Mutating a minibinder against a YlbF family regulator

The target is a YlbF family regulator from Limisphaerales.

Target sequence: MSQSDAIGQKTRELCETILEDAGFKSAQQRIQAFLEDEKARTQYEEVVRLGQSLRRKQQFGEPLSEEEIEQFEKAREELLANEVARGFLDAQTELEEMRQAIQQQVALTMELGRMPTREDMDGCGCGSGCGCH

Starting binder sequence: GLSKEERAKLAIDAFLNGEGSGNRAAVLSSLSFILNIAKNKDPKIVIDIIKLHFYFLDEEAVREVAKQAGISEEIIEKGKKAYEEEVAEQ

Modelled complex:
């Protein structure tokens, strides 16, 4: 019998809480809306393609024309003005932030052998947004 | 201060790394999450999502996540081919 039976139970309870979280549910809904919106998907694909093309040129030392830069920036502006696409990008960020916060607290608890304080968690390096004051 | 090229590099990096995540684990988790939602929809949507993630991830990673989400090998190959054709046209 694993000593982690109690840990396993609490972990399952955490996962259930995640699934019921309003922010998690909202992120799922925004991703679903994005997948059902062909215009938003097309705009996102264009920005990714243009950005990756320019990034490859930079990596090979090729100059970037002003026309190529303007094309990327215009496509990005149009994408970010699309509420469905903006919702998708925000949802991805919010899900990643949630995952990182959970992983950090667990990892620090195991490393420190005690509950992390806010100061322990401030190792994220932010100036204002993640509890760094 | 910054040249136009330097500002463009920052905007490209901000979009490709920050707006979509800056680490591999986050990209893999995001792909898994998206595919589990998309797999019950139009296969063309799934193909497009797979194609797009080849810009971020190596083939082995994309294939493993897609297989775990239950995506058929046929759909995975279509996504890979779409990516290769798009890159070849550049």
């Amino acid at each position: 019998m694993s000593q982690s039976d109690a840990i396993g139970q609490k972990t399952r309870e955490l996962c259930e809480t995640i699934l019921e979280d309003a922010g998690f549910k909202s992120a799922q809904q925004r991703i679903q809306a994005f997948l059902e919106d062909e215009k938003a998907r097309t705009q996102y694909e264009e920005v990714v393609r243009l950005g990756q093309s320019l990034r490859r040129k930079q990596q090979f030392g090729e100059p970037l024309s002003e026309e190529e830069i303007e094309q990327f920036e215009k496509a990005r502006e149009e994408l970010l003005a699309n509420e469905v696409a903006r919702g998708f990008l925000d949802a991805q960020t919010e899900l990643e932030e949630m995952r990182q916060a959970i992983q950090q607290q667990v990892a620090l608890t195991m490393e420190l052998g005690r509950m992390p304080t806010r100061e322990d968690m401030d190792g994220c390096g932010c100036g204002s947004g993640c509890g760094c004051h | 201060g910054l040249s136009k090229e330097e500002r463009a590099k920052l905007a490209i990096d901000a979009f490709l790394n920050g707006e979509g995540s800056g680490n591999r684990a986050a990209v893999l988790s995001s792909l898994s999450f998206i595919l589990n939602i998309a797999k019950n929809k139009d296969p063309k949507i799934v193909i497009d999502i797979i194609k797009l993630h080849f810009y971020f991830l190596d083939e082995e990673a994309v294939r493993e996540v897609a297989k775990q989400a239950g995506i058929s090998e046929e759909i995975i190959e279509k996504g890979k081919k779409a990516y290769e054709e798009e890159v070849a046209e550049q």

All structures and binding effects described here are predicted by computation, not measured in a laboratory.

1. Q: How do the binder mutations K4F and E5D in helix 1 and L52N in helix 3 affect the starting design? A: Predicted affinity decreases sharply. F4 still lies against target E66 and I69 but cannot form lysine's salt bridges to E66 and E70. The small, polar N52 gives up leucine's packing against target Y44, E45 and V48. Position 5 is peripheral either way, so the other two mutations are the likelier causes.

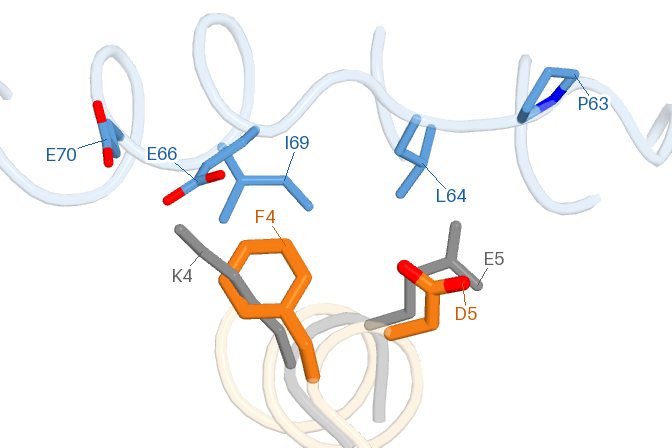
Binder mutations K4F and E5D near target L64, E66, I69 and E70, with old side chains gray, new ones orange and target residues blue. These views use one predicted model apiece and draw its polar contacts as dashes; only those that persist from model to model count as bonds in the text.

2. Q: What happens with I45R in helix 3 and E86Q in helix 5? A: The pair is expected to reduce affinity greatly. I45 rests on target L35 and R41, whereas arginine leaves L35 and brings a positive charge near the positive R41. Binder K41 also loses its salt bridge to target E36. Q86 trades contact with target R49 for a hydrogen bond to E45, apparently too little to compensate.

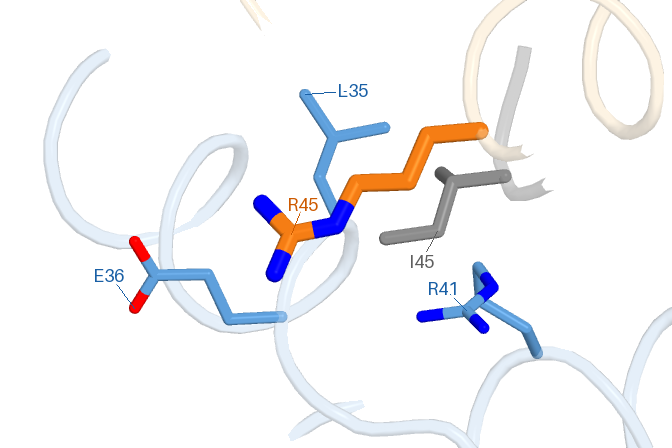
I45R beside target L35, E36 and R41.

3. Q: What about A8I, I37V and L52Q, one in each of the first three helices? A: Predicted affinity falls steeply. I8 still meets target I69, and V37 keeps I31, Q32 and L35. Q52 on the binder holds only target Y44, losing E45 and V48, while binder I45 slips off L35. As in mutant 1, a polar replacement for L52 may be costly.

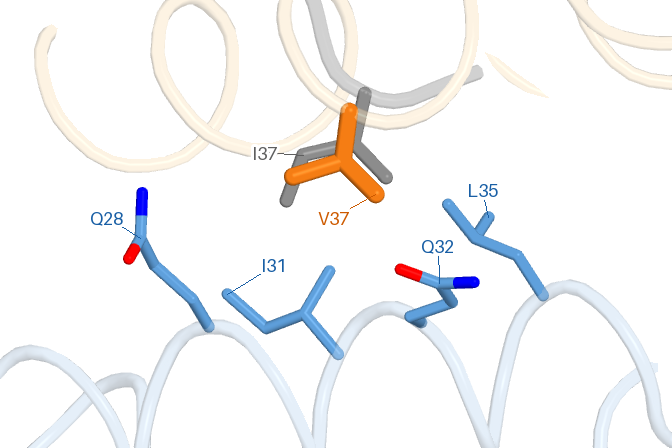
I37V with target Q28, I31, Q32 and L35.

4. Q: How does the binder respond to K9Y in helix 1, K41R in a loop and F56D in helix 3? A: A large decrease in affinity is predicted. Y9 adds target L64 to its contact with Q58, and R41 retains the salt bridge to target E36 but leaves L35. Aspartate at 56 abandons the ring's nonpolar contact with target V48, plausibly the main loss.

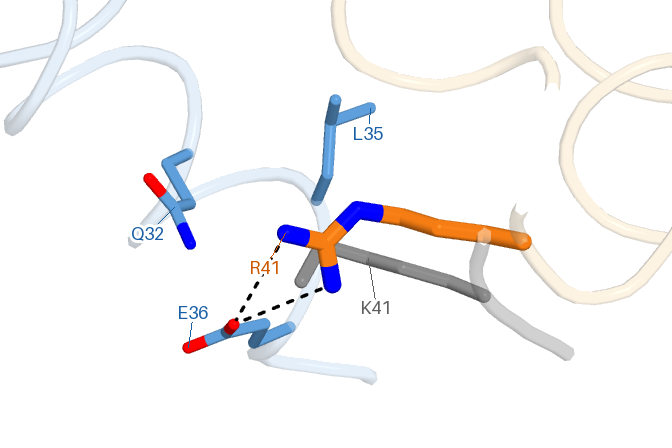
K41R next to target Q32, L35 and E36.

5. Q: What do E5R, the loop mutation S21F and A26F in helix 2 do? A: They are expected to enhance affinity, and this mutant replaces the starting design as the baseline. Serine 21 has no stable partner, but phenylalanine reaches target Y44 and L89. F26 extends alanine's contact with target E96 to Q92. R5 only grazes the target, so the added aromatic surface is the likelier benefit, outweighing a lost salt bridge between binder D13 and target R55.

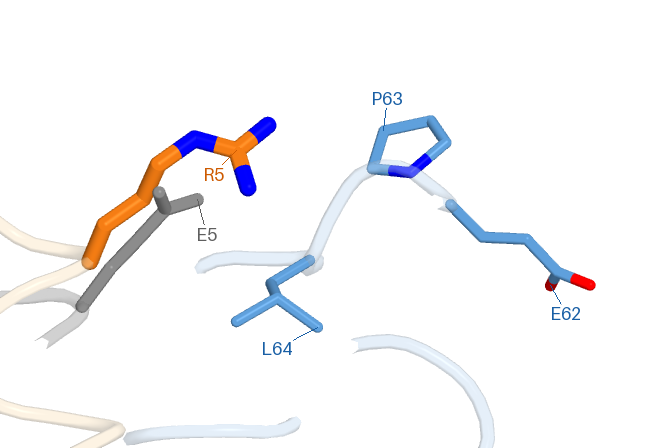
E5R near target E62, P63 and L64.

6. Q: What is the effect of S29E and F33H, both in helix 2? A: Predicted affinity decreases. E29 gains a salt bridge to target R99, but replaces serine's hydrogen bond to E96 with a like-charge encounter. H33 still touches target L95, though its more polar ring probably suits leucine less well than phenylalanine does.

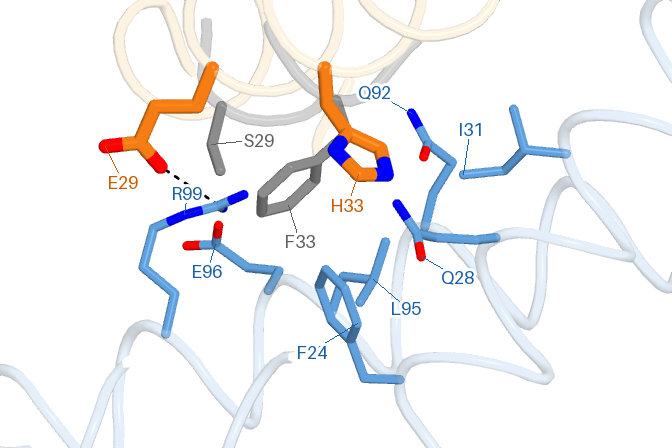
F33H and S29E among target F24, Q28, I31, L95, E96 and R99.

7. Q: What follows from F15D, A38Y and L52N, spread over the first three helices? A: Predicted affinity drops heavily, and the binder can no longer be placed reliably on the target. In the baseline, F15 sits against target V47 and F72, A38 against L35, and L52 against Y44, E45 and V48. A charge, a bulky ring and an amide could each disturb these largely nonpolar contacts.

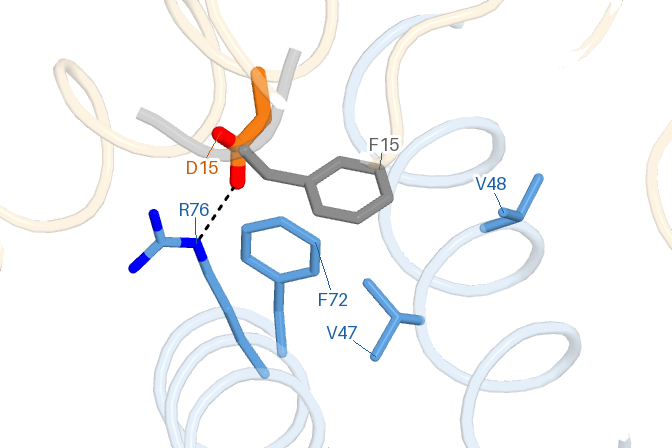
F15D with target V47, V48, F72 and R76.

8. Q: How does the baseline fare with I12R in helix 1, S30D in helix 2 and I49E in helix 3? A: These are expected to reduce affinity severely, and the modelled binding arrangement is uncertain. Beforehand, I12 contacts target L54 and F72, S30 contacts Q92, and I49 contacts L35. Burying charges where the two isoleucines sit is probably expensive.

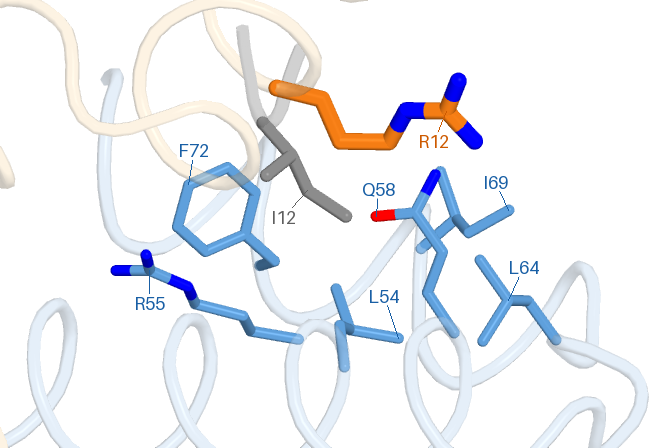
I12R with target L54, R55, Q58, L64, I69 and F72.

9. Q: What if helix 3 carries I45D and F56I? A: Predicted affinity decreases greatly. D45 forms a salt bridge with target R41, but both it and binder A38 lose touch with L35. I56 fails to keep phenylalanine's contacts with target V48 and Q52. Both charges have now been tried at 45 and both give up L35, suggesting that nonpolar packing matters more here.

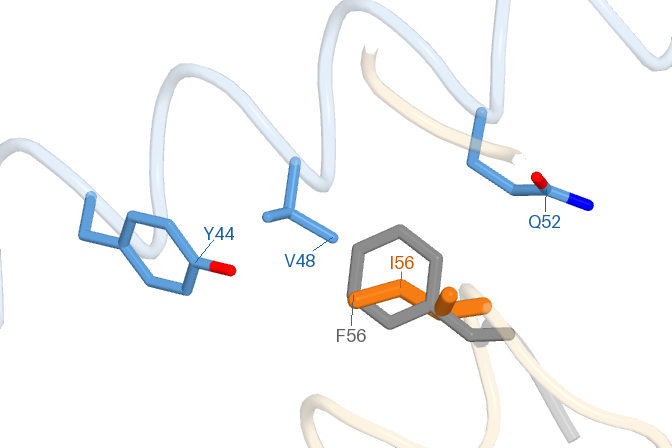
F56I near target Y44, V48 and Q52.

10. Q: What comes of S30N in helix 2 with the loop mutation K41R? A: Affinity is predicted to decrease. Position 30 still touches target Q92, and position 41 still pairs with target E36. These unchanged contacts do not explain the result.

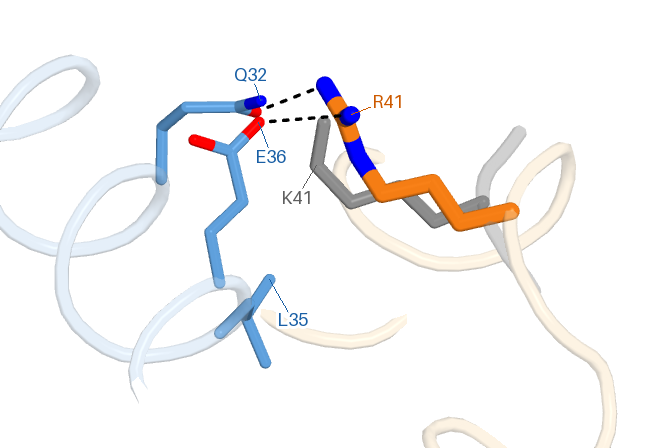
K41R alongside target Q32, L35 and E36.

11. Q: What do F21V in the loop and F56W in helix 3 change? A: They are expected to reduce affinity. V21 loses the ring's contacts with target Y44 and L89, while W56 preserves those with V48 and Q52. The shortened reach at 21 looks responsible, though a poorer fit for tryptophan cannot be excluded.

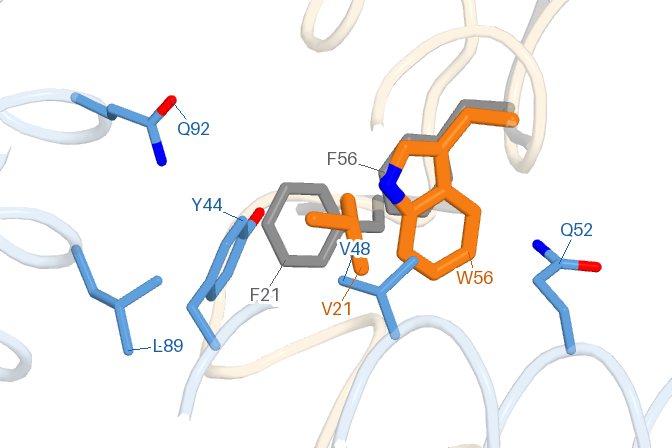
F56W and F21V with target Y44, V48, Q52, L89 and Q92.

12. Q: How do L16D in helix 1 and I34S in helix 2 perform? A: Predicted affinity goes down. D16 replaces packing against target R55 with a salt bridge, and S34 exchanges target F88 for a hydrogen bond to Q92. Polar groups pay to shed their water, so these bonds may not repay the lost hydrophobic contact.

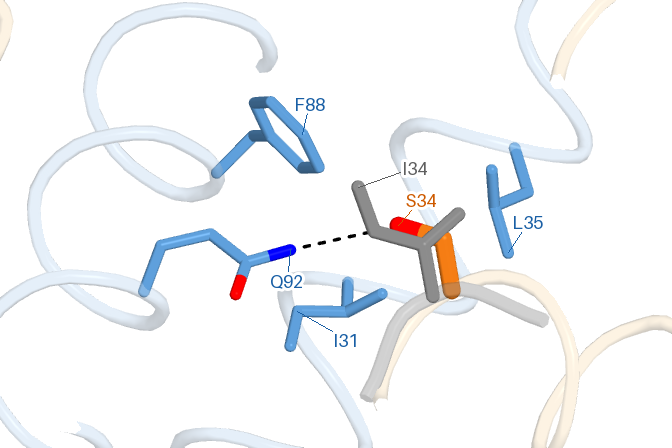
I34S near target I31, L35, F88 and Q92.

13. Q: What results from reverting position 5 with R5E and adding E86R in helix 5? A: Predicted affinity increases, making this the new baseline. Unlike the loosely placed arginine, E5 lies against target L64 and hydrogen-bonds to its backbone. R86 gains a salt bridge to target E46, despite staying close to the positive R49. Binder D13 regains target R55, and binder K44 pairs with target E38. Either mutation could account for the gain.

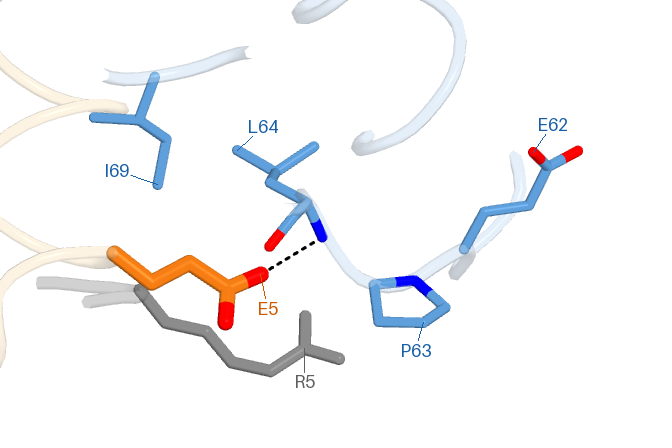
R5E beside target E62, P63, L64 and I69.

14. Q: What happens with E5R, the loop mutation G20E and R24L in helix 2? A: This combination is expected to reduce affinity. E20 forms a salt bridge to target R76, and position 24 has no stable partner before or after. R5 loses the hold on target L64, and the salt bridges from binder K4 to target E70 and binder D13 to target R55 disappear. Glutamate may suit position 5 better, with mutant 5 improving in spite of its arginine.

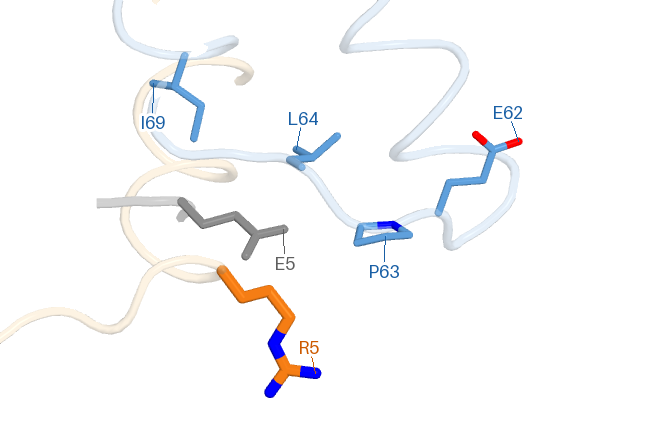
E5R with target E62, P63, L64 and I69.

15. Q: What about A8P and K9H in helix 1, together with F21L? A: Predicted affinity is essentially unchanged, and the baseline stays. P8 keeps target I69, and H9 adds a hydrogen bond to Q58. F21 lies against target Q52 and R55 in this baseline, whereas L21 finds Y44, a contact valine did not make. The gains may offset the loss of binder K4's salt bridge and E5's hydrogen bond.

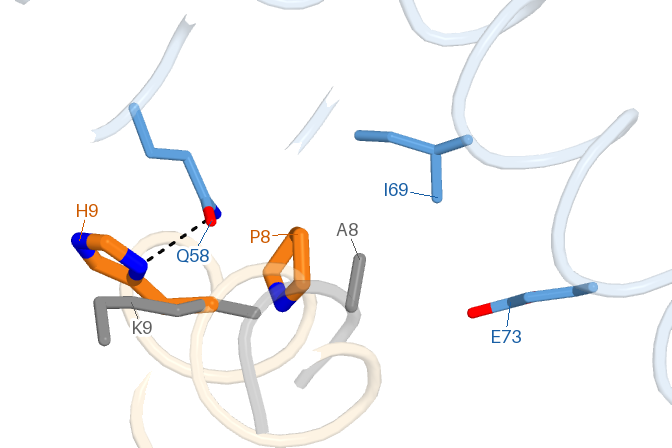
K9H and A8P near target Q58, I69 and E73.

16. Q: What do D13S and E19P in helix 1 and K51A in helix 3 bring? A: A decrease in affinity is predicted. S13 and A51 cannot maintain the salt bridges to target R55 and E45, respectively. P19 touches target Q92 and T93 but gives up glutamate's hydrogen bond to Y44 and its contact with L89. Each mutation removes a polar interaction, so the cost may be shared.

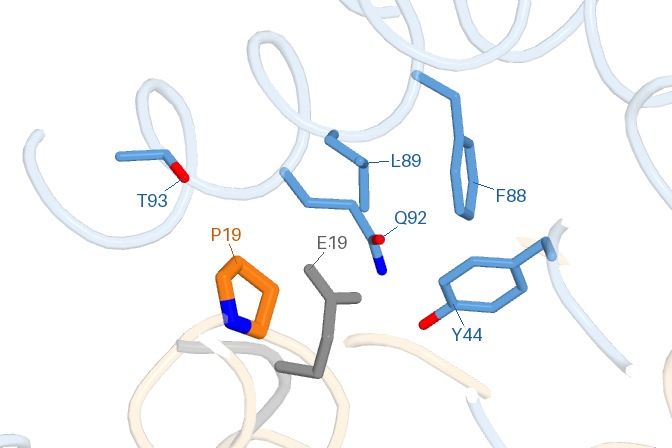
E19P among target Y44, F88, L89, Q92 and T93.

The best design is mutant 13, which differs from the start by S21F, A26F and E86R and has a much higher predicted affinity, with a confidently modelled interface.

Final binder sequence: GLSKEERAKLAIDAFLNGEGFGNRAFVLSSLSFILNIAKNKDPKIVIDIIKLHFYFLDEEAVREVAKQAGISEEIIEKGKKAYEERVAEQ

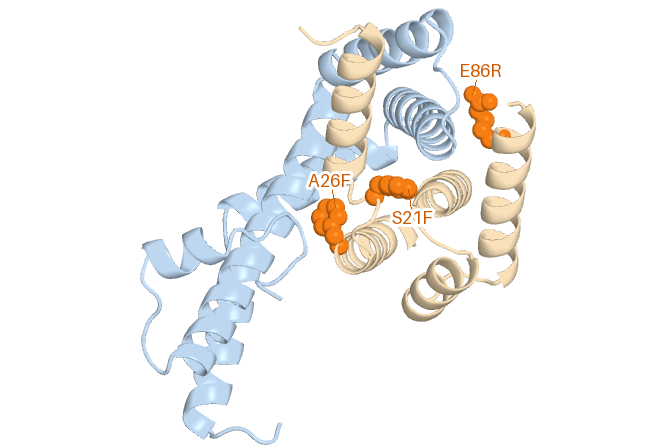
The final complex, with the target pale blue, the binder pale orange and side chains that differ from the start as orange spheres.

What does this target want from a binder? Because the mutations come in groups, each preference is an inference, but the predictions favor a broad hydrophobic core. Binder I12 and F15 cover target L54, F72, Y44 and V47, with L16 against R55. Binder F33 and I34 meet target L95 and F88, while I37, A38, I45 and I49 surround target L35. Binder L52 and F56 rest on target Y44 and V48. At the edges, the predictions favor a sizeable hydrophobic side chain at 21, phenylalanine or possibly leucine, and are consistent with an aromatic ring at 26.

Around this core, they favor complementary polar groups: binder K4 with target E66 and E70, E5 with the L64 backbone, D13 with R55, E19 with Y44, K41 with E36, K51 with E45 and R86 with E46. They disfavor putting charged or polar residues in place of the core's hydrophobic ones, even when a new salt bridge or hydrogen bond forms.